Engineer: How does a helical binder grip a surface where small hydrophobic patches lie among threonine hydroxyls and exposed backbone? It has to cover the greasy parts while giving the polar groups partners to replace water. The target is a putative pre-16S rRNA nuclease from Gammaproteobacteria, possibly one domain of it, and the minibinder has 86 residues.

Target sequence: MYNKTLLCFDYGEKRIGVAVGQTVTSTATALQTVLVINKKPDWEAIKILIDEWKPDKFIVGHPFTLHGTRQKMTDAAERFSRQLKHRFKLPVDLIDEQLSSYEAQQELKSTRNLDPTSAKLILETWFRENTNFEHRQINNNKED

Starting binder: ALRRLLIVLDQYREFLGRAPPRYRRVVRQLIRLMEDLARGLRAGEDLGALRREFRRRKRRMARHARRDVREFLDAAQDQMDSILSQ

Backbone model:
């Protein structure tokens, strides 16, 4: 068994939620919000997180409508993932989201600072799709 | 170091609830060990000494463990070495 540390981002036009996870426990933790000002993420704050956690991979939410069609945030998340990969030279996985709670998440995020919780949920989806605890070691070894 | 240790400790607490039965004893032992290390960090104990204490107690956990449980404990040690090196 080999541990990988993952940073997960829920990209938004004004705020980016951040979570961290560990493959050894397949567990995600909400961390913080990173601001976006004039469409520019706070890359220094992101670098500080990367220096702190030394992640092996990034996960980025890939938001679709409840009907599975693209929306403007779909394109924005894709651009952010390319910027992450270019700046920090780590692999990036996109995780498709078809959220029944998209509108509810926007309301709760704005009033309760839940951006990091949304990033945690995205990372939990990545764990469900990429790990079965009984088989995780074999799959991770193939990619290493 | 203390912030990252507390986050990882909570991750092991959450994992305990869904861990396969063969892992549950060592996960409980890791939780207690990480709690002890957190107290040591709060008290200002030396990072090297805390790493050595983790390794010592981890070796006892692994003494008669199956291969998969030993590999899990090795991964936990790598996490702690990273946390306690900064």
């Amino acid at each position: 068994m080999y541990n990988k540390t993952l940073l997960c981002f829920d990209y938004g036009e004004k705020r980016i939620g951040v979570a961290v996870g560990q493959t050894v426990t397949s567990t995600a933790t909400a961390l913080q919000t990173v601001l976006v000002i004039n469409k520019k993420p706070d890359w220094e704050a992101i670098k500080i997180l990367i220096d702190e956690w030394k992640p092996d991979k990034f996960i980025v939410g890939h938001p679709f409508t409840l009907h599975g069609t693209r929306q403007k945030m779909t394109d924005a998340a894709e651009r952010f993932s390319r910027q992450l990969k270019h700046r920090f030279k780590l692999p990036v996985d996109l995780i498709d989201e078809q959220l029944s709670s998209y509108e509810a998440q926007q309301e709760l995020k704005s009033t309760r600072n839940l951006d990091p919780t949304s990033a945690k949920l995205i990372l939990e989806t990545w764990f469900r799709e990429n790990t079965n605890f009984e088989h995780r070691q074999i799959n991770n070894n193939k990619e290493d | 170091a203390l912030r990252r240790l507390l986050i990882v400790l909570d991750q092991y607490r959450e994992f305990l609830g869904r861990a396969p039965p063969r892992y549950r004893r060592v996960v409980r032992q890791l939780i207690r060990l990480m709690e002890d290390l957190a107290r040591g960090l709060r008290a200002g104990e030396d990072l090297g000494a805390l790493r050595r204490e983790f390794r010592r107690r981890k070796r006892r956990m692994a003494r008669h463990a199956r291969r998969d449980v030993r590999e899990f404990l090795d991964a936990a040690q790598d996490q702690m070495d990273s946390i306690l090196s900064q």

Analyst: Every structure and outcome here is a computed prediction, with no binding measurement behind it. The binder's first helix lies across target Thr25, Thr27 and Thr29 and reaches target Glu52 and Trp53. Its fourth helix meets target Val24 and the target's N-terminus. Edits always refer to the binder, and each trial is compared with the parent sequence, the best design up to that point.

Engineer: What happens with Tyr12His, His64Arg and Ser85Gly?

Analyst: Computed binding goes down. Histidine at position 12, in the first helix, still rests against target Thr25, and the other two positions have no lasting target contact before or after. Binder Phe72 loses target Met1, while binder Ala75 gains target Asn3. A more polar ring may suit the site less well, but no edit is isolated.

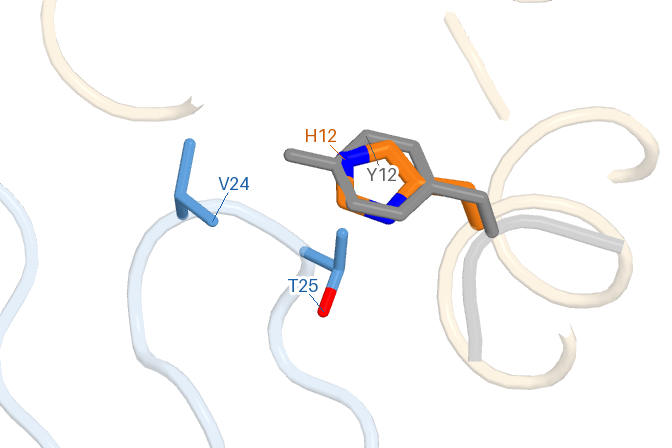
Tyr12His beside target Val24 and Thr25, with the old side chain gray, the new one orange and target residues blue. Throughout, dashed lines are the polar contacts of just the one model drawn; the discussion ignores those that don't recur across predictions.

Engineer: And Ile7His, Tyr23Ile and Glu71Met?

Analyst: They are predicted to impair binding greatly. Binder Ile7 lies against target Thr29 and Trp53, and histidine holds neither. The binder sits differently, with position 23, in its second helix, moving from target Phe133 to Gln22 and Trp53, and its Met71 reaching target Thr29. Losing the hydrophobic isoleucine plausibly contributes.

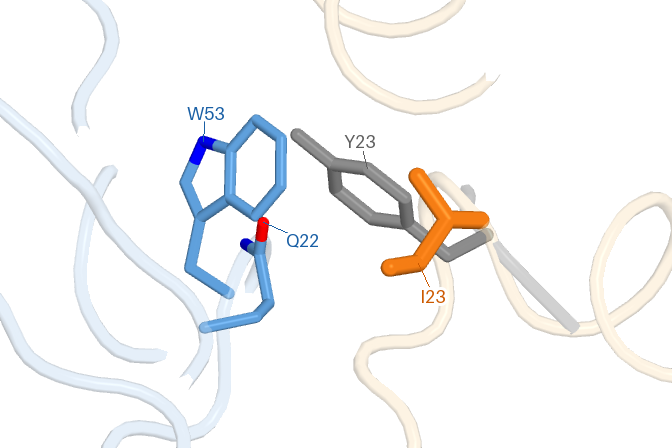
Tyr23Ile in superimposed binders, with target Gln22 and Trp53.

Engineer: What does Gln11His do alone?

Analyst: It lowers computed binding. Binder Gln11, in the first helix, hydrogen bonds to the backbone of target Val20 and to target Thr29. Histidine bonds to target Thr27 and Thr29 but misses that backbone, suggesting that the ring cannot match the flexible amide's reach. The binder's contacts with target Phe133 also disappear.

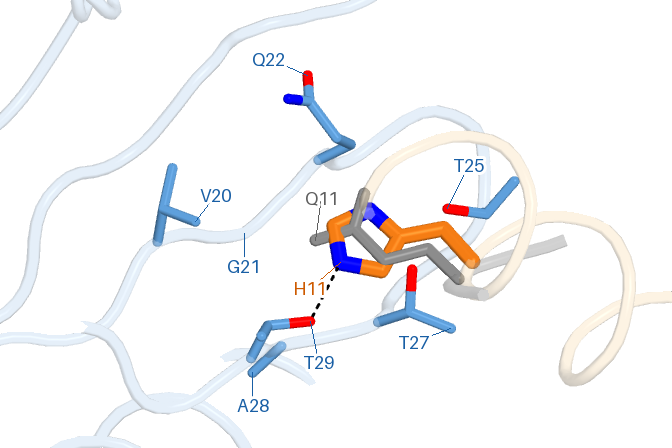
Gln11His among target residues including Val20, Thr27 and Thr29.

Engineer: How about Ile7Ser, Phe15Thr and Arg18Gln, all in the first helix?

Analyst: Computed binding falls sharply. Serine gives up the isoleucine's packing, and binder Arg18's hydrogen bonds to target Thr27 and the backbone of Thr25 and Ser26 are lost. In a different arrangement, binder Thr15 meets target Thr29 and Trp53, whereas phenylalanine covers target Thr25 and Phe133, and binder Gln18 meets target Gln22. Shortening all three probably removes too much support.

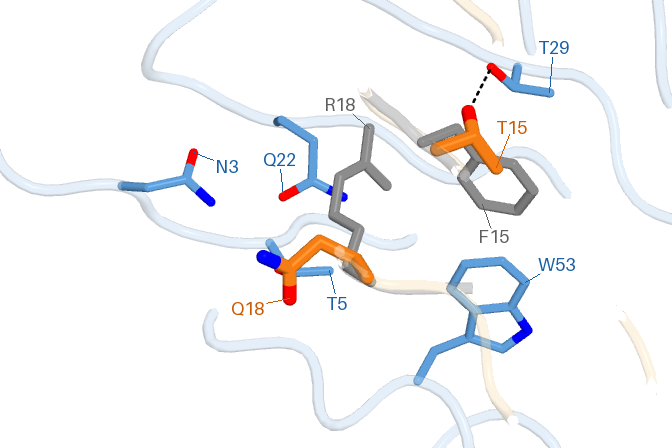
Arg18Gln and Phe15Thr in superimposed binders, with target residues including Gln22, Thr29 and Trp53.

Engineer: What about Gln11Tyr?

Analyst: This edit is predicted to impair binding severely. The binder can no longer be placed reliably, so there are no new contacts to interpret. A bulky ring presumably does not fit where glutamine reaches toward the target backbone.

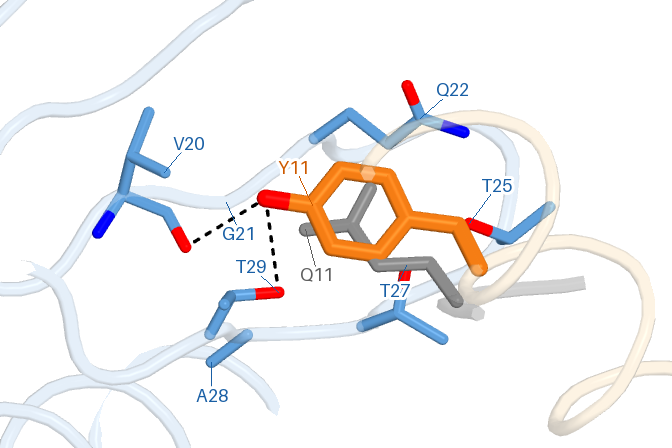
Gln11Tyr with nearby target residues, including Val20, Thr27 and Thr29.

Engineer: And Gln11Lys with Tyr23Leu and Phe72Tyr?

Analyst: Computed binding drops steeply, and the placement is again uncertain. Lysine adds a charge and cannot accept a hydrogen bond as glutamine can. That may matter, but the other edits alter rings that touch target Phe133, Met1 and Val24 in the parent sequence.

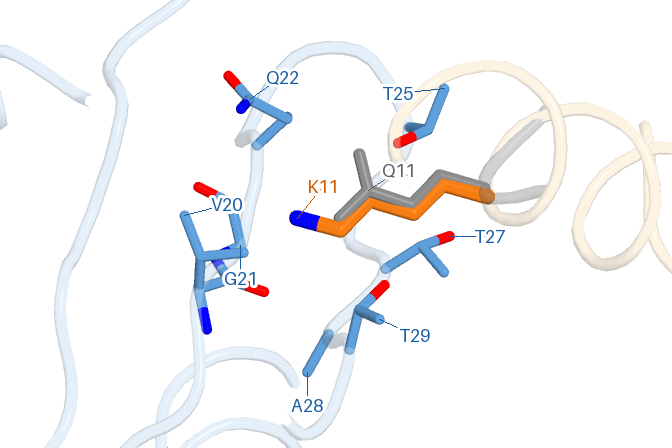
Gln11Lys overlaid on the parent complex, near target Val20, Thr27 and Thr29.

Engineer: What comes of Tyr12Phe?

Analyst: It is predicted to improve binding, and it joins the parent sequence. Without its hydroxyl, the ring touches target Val24 as well as Thr25, whose methyl groups likely favor a nonpolar neighbor. Binder Ala75 gains target Tyr2, and binder Gln79 gains target Gln22. Binder Phe15, Pro20 and Tyr23 all leave target Phe133, so that contact appears dispensable.

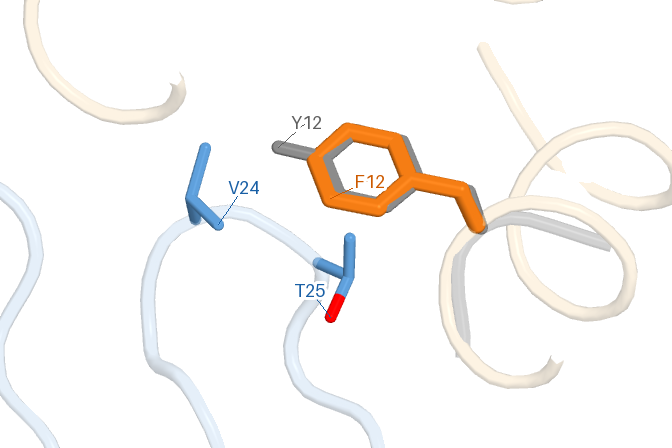
Tyr12Phe next to target Val24 and Thr25.

Engineer: How do Ile7Leu, Glu14Tyr and Arg18Gln fare?

Analyst: Computed binding goes down a long way. Leucine keeps target Thr29 and Trp53 and adds Val20. Tyrosine removes a negative charge near target Glu124 but only grazes target Thr27, and binder Arg4 ends up near the similarly charged target Lys54. Glutamine keeps none of the hydrogen bonds made by binder Arg18, a likely cost, though the edits cannot be separated.

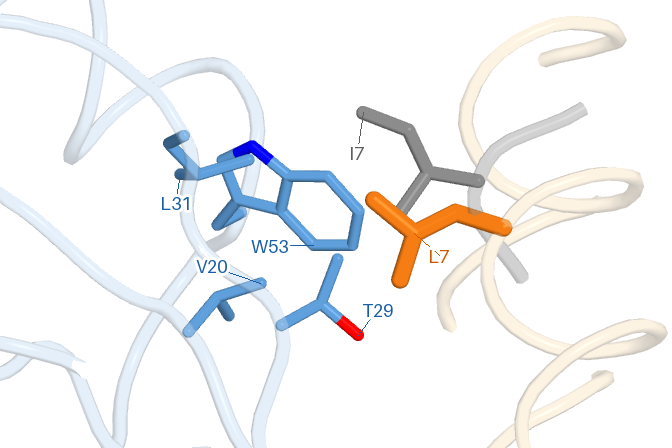
Ile7Leu with target Val20, Thr29, Leu31 and Trp53.

Engineer: What does Glu45Ala do?

Analyst: Computed binding is essentially unchanged, and the edit is not kept. This loop position makes no persistent contact with the target as either residue.

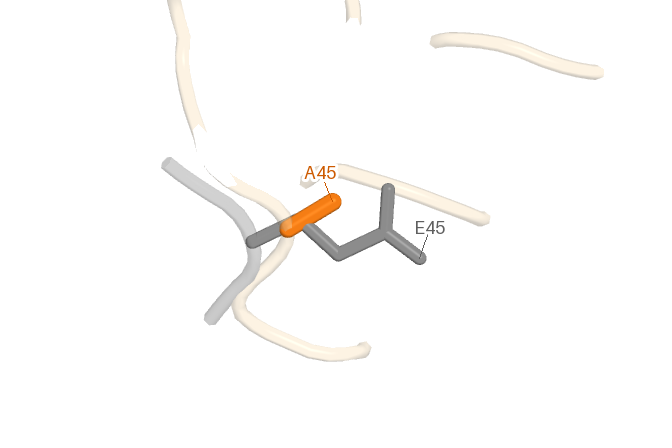
Glu45Ala, with no target residue near enough to draw.

Engineer: And Phe12His?

Analyst: It is predicted to impair binding strongly. Histidine retains target Thr25 but loses Val24, and the fourth helix's packing against target Tyr2 and Gln22 goes too. This single edit supports the inference that position 12 needs a hydrophobic ring.

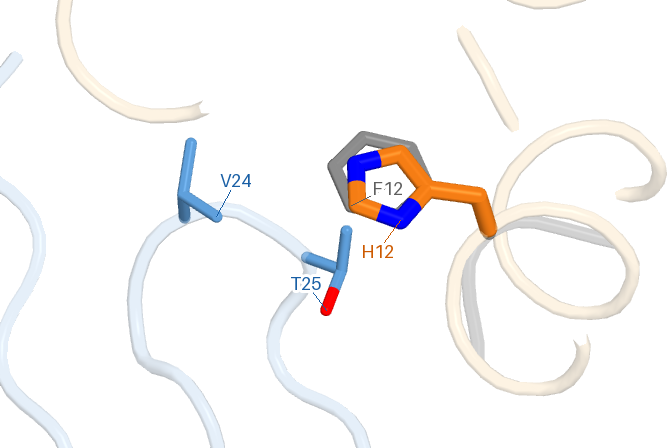
Phe12His beside target Val24 and Thr25.

Engineer: What about Arg4Glu, Phe12Trp and Ala75Gly?

Analyst: There is a large fall in computed binding, and the binder docks differently. Tryptophan still touches target Val24 and Thr25. Glutamate loses the arginine's contacts with target Glu52 and Trp53, perhaps through charge repulsion. Glycine gives up the alanine's packing against target Tyr2, Asn3 and Val24, and may loosen the fourth helix.

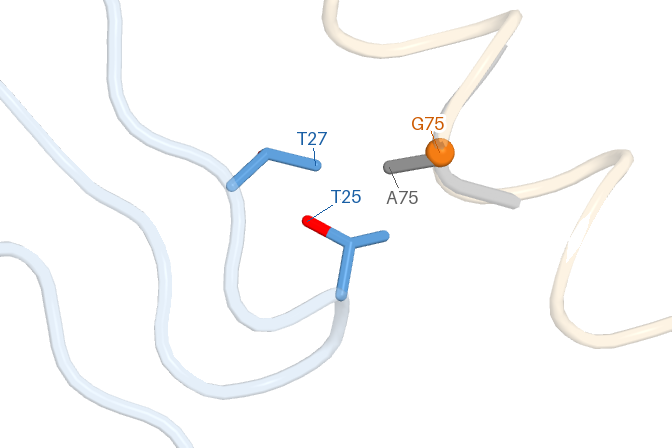
Ala75Gly in superimposed binders, with target Thr25 and Thr27.

Engineer: Suppose the edits are Arg18Ser, Ala75Leu and Gln86Asp.

Analyst: Computed binding goes down markedly. Serine loses the arginine's hydrogen bonds, leucine keeps only target Val24 of the alanine's partners, and the binder's terminal residue no longer brushes target Asp51 and Lys54. The binder shifts, bringing its Arg4 near target Lys54. A new salt bridge from binder Asp78 to target Lys4 evidently does not compensate.

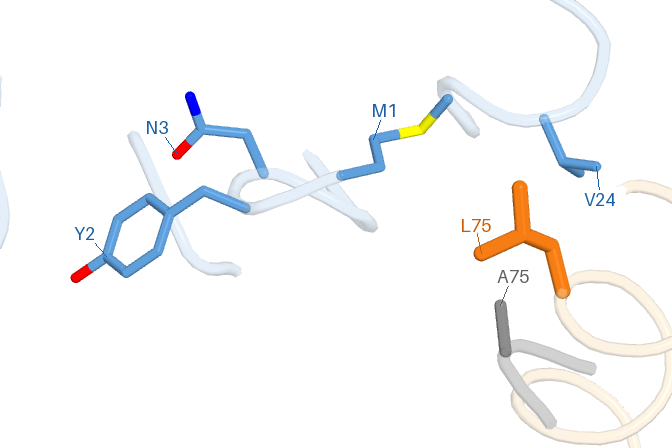
Ala75Leu with target Met1, Tyr2, Asn3 and Val24.

Engineer: And Glu14His, Arg18Ser and Ala75His?

Analyst: Together they are predicted to impair binding heavily. No dependable arrangement emerges, so new contacts cannot explain it. Judging from the parent sequence, serine is probably too short to reach the target backbone, and histidine may crowd the alanine's niche.

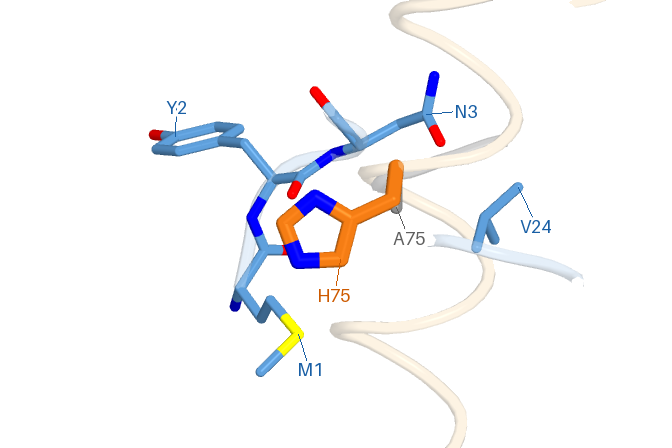
Ala75His overlaid on the parent complex, near target Met1, Tyr2, Asn3 and Val24.

Engineer: What happens with Phe72Met, Gln77Glu and Gln79Val, in the fourth helix?

Analyst: Computed binding goes up, and all three enter the parent sequence. Methionine maintains the contact with target Val24, and position 77 stays off the interface. Valine gives up a hydrogen bond to target Gln22 but nestles against both that residue and target Asn3. Binder Asp78 gains a hydrogen bond to the backbone of target Asn3, and binder Gln11 regains the one to target Val20 seen at the start. The helix may be better seated, though no single edit can take the credit.

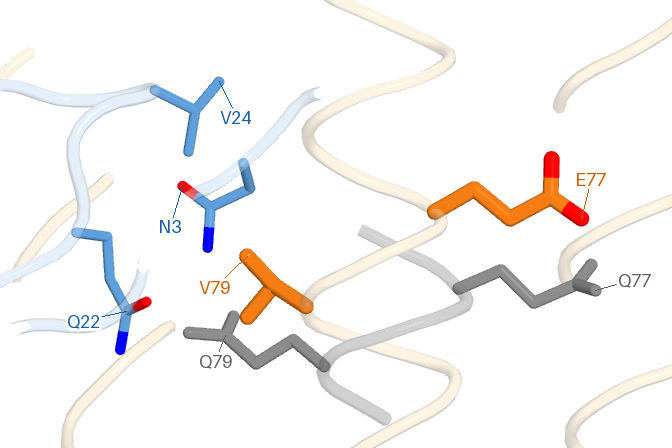
Gln79Val and Gln77Glu with target Asn3, Gln22 and Val24.

Engineer: How about Asp68Ile, Ala75Lys and Ala76Gly?

Analyst: These send computed binding far down. Lysine leaves the alanine's niche, hydrogen bonding to target Thr5 and leaning on target Gln22. Isoleucine only skims target Val24, while glycine loses a similarly faint contact. As the binder shifts, its Phe12 loses target Val24, and its Arg18 and Asp78 lose their bonds to target Thr27 and Asn3, respectively. A long side chain beside a flexible glycine may unseat the helix.

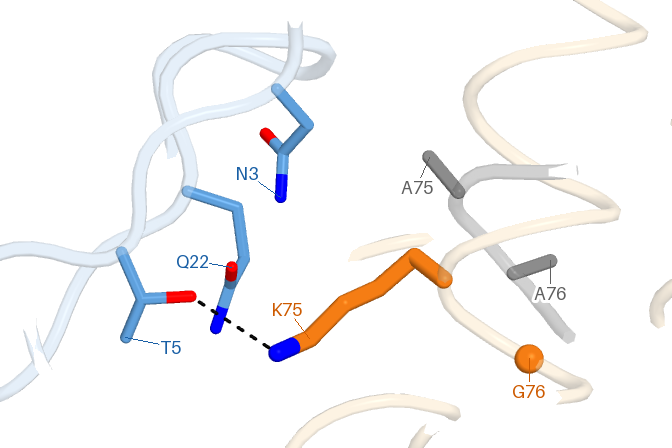
Ala75Lys and Ala76Gly in superimposed binders, with target Asn3, Thr5 and Gln22.

Engineer: And Val26Ala, Glu45Ala and Arg66Glu?

Analyst: The combination is predicted to improve binding and is carried forward. Position 26 is in the second helix and the others are in loops, and none has a stable target contact before or after. Binder Met72 loses target Val24, so the contacts do not explain the gain. Glu45Ala is neutral alone in an earlier parent sequence, which points tentatively to the other edits or to the combination.

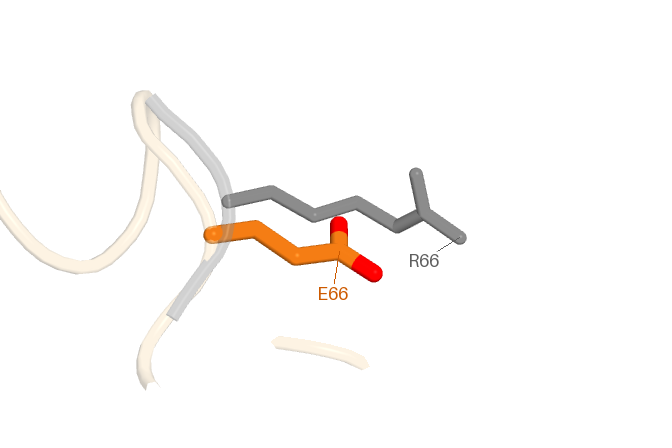
Arg66Glu, with no target residue close enough to show.

Engineer: Which design comes out best overall?

Analyst: That one, with predicted binding far better than at the start. It carries Tyr12Phe, Val26Ala, Glu45Ala, Arg66Glu, Phe72Met, Gln77Glu and Gln79Val, and its interface is modelled with confidence.

Final binder: ALRRLLIVLDQFREFLGRAPPRYRRAVRQLIRLMEDLARGLRAGADLGALRREFRRRKRRMARHAERDVREMLDAAEDVMDSILSQ

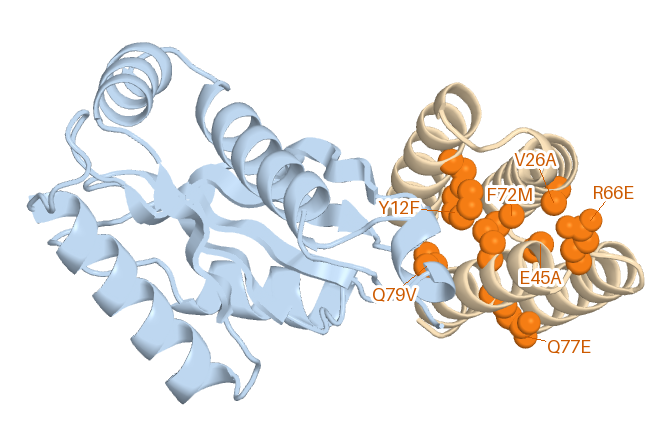
The whole final complex, with the target pale blue, the binder pale orange and side chains that differ from the start as orange spheres.

Engineer: So what does this target want from a binder?

Analyst: The predictions favor a first helix that combines hydrophobic packing with hydrogen bonds to the target backbone. Single edits give the clearest evidence: glutamine at binder position 11, reaching target Val20 and Thr29, and phenylalanine at 12, covering target Val24 and Thr25. Combined edits suggest an aliphatic residue at 7 against target Trp53, and arginine at 18 for target Thr25, Ser26 and Thr27. In the final model, binder Arg3 and Arg4 also pair with target Glu52, and binder Phe15 rests on target Thr25.

On the fourth helix, they favor alanine at 75 against target Asn3 and Val24, with binder Val79 alongside and binder Asp78 bonding to the target backbone, although none of these is isolated. They argue against histidine or tyrosine at 11 and histidine at 12. Less certainly, they disfavor polar residues at 7, lysine at 11, shorter side chains at 18, an acid at 4, and either glycine or bulk at 75.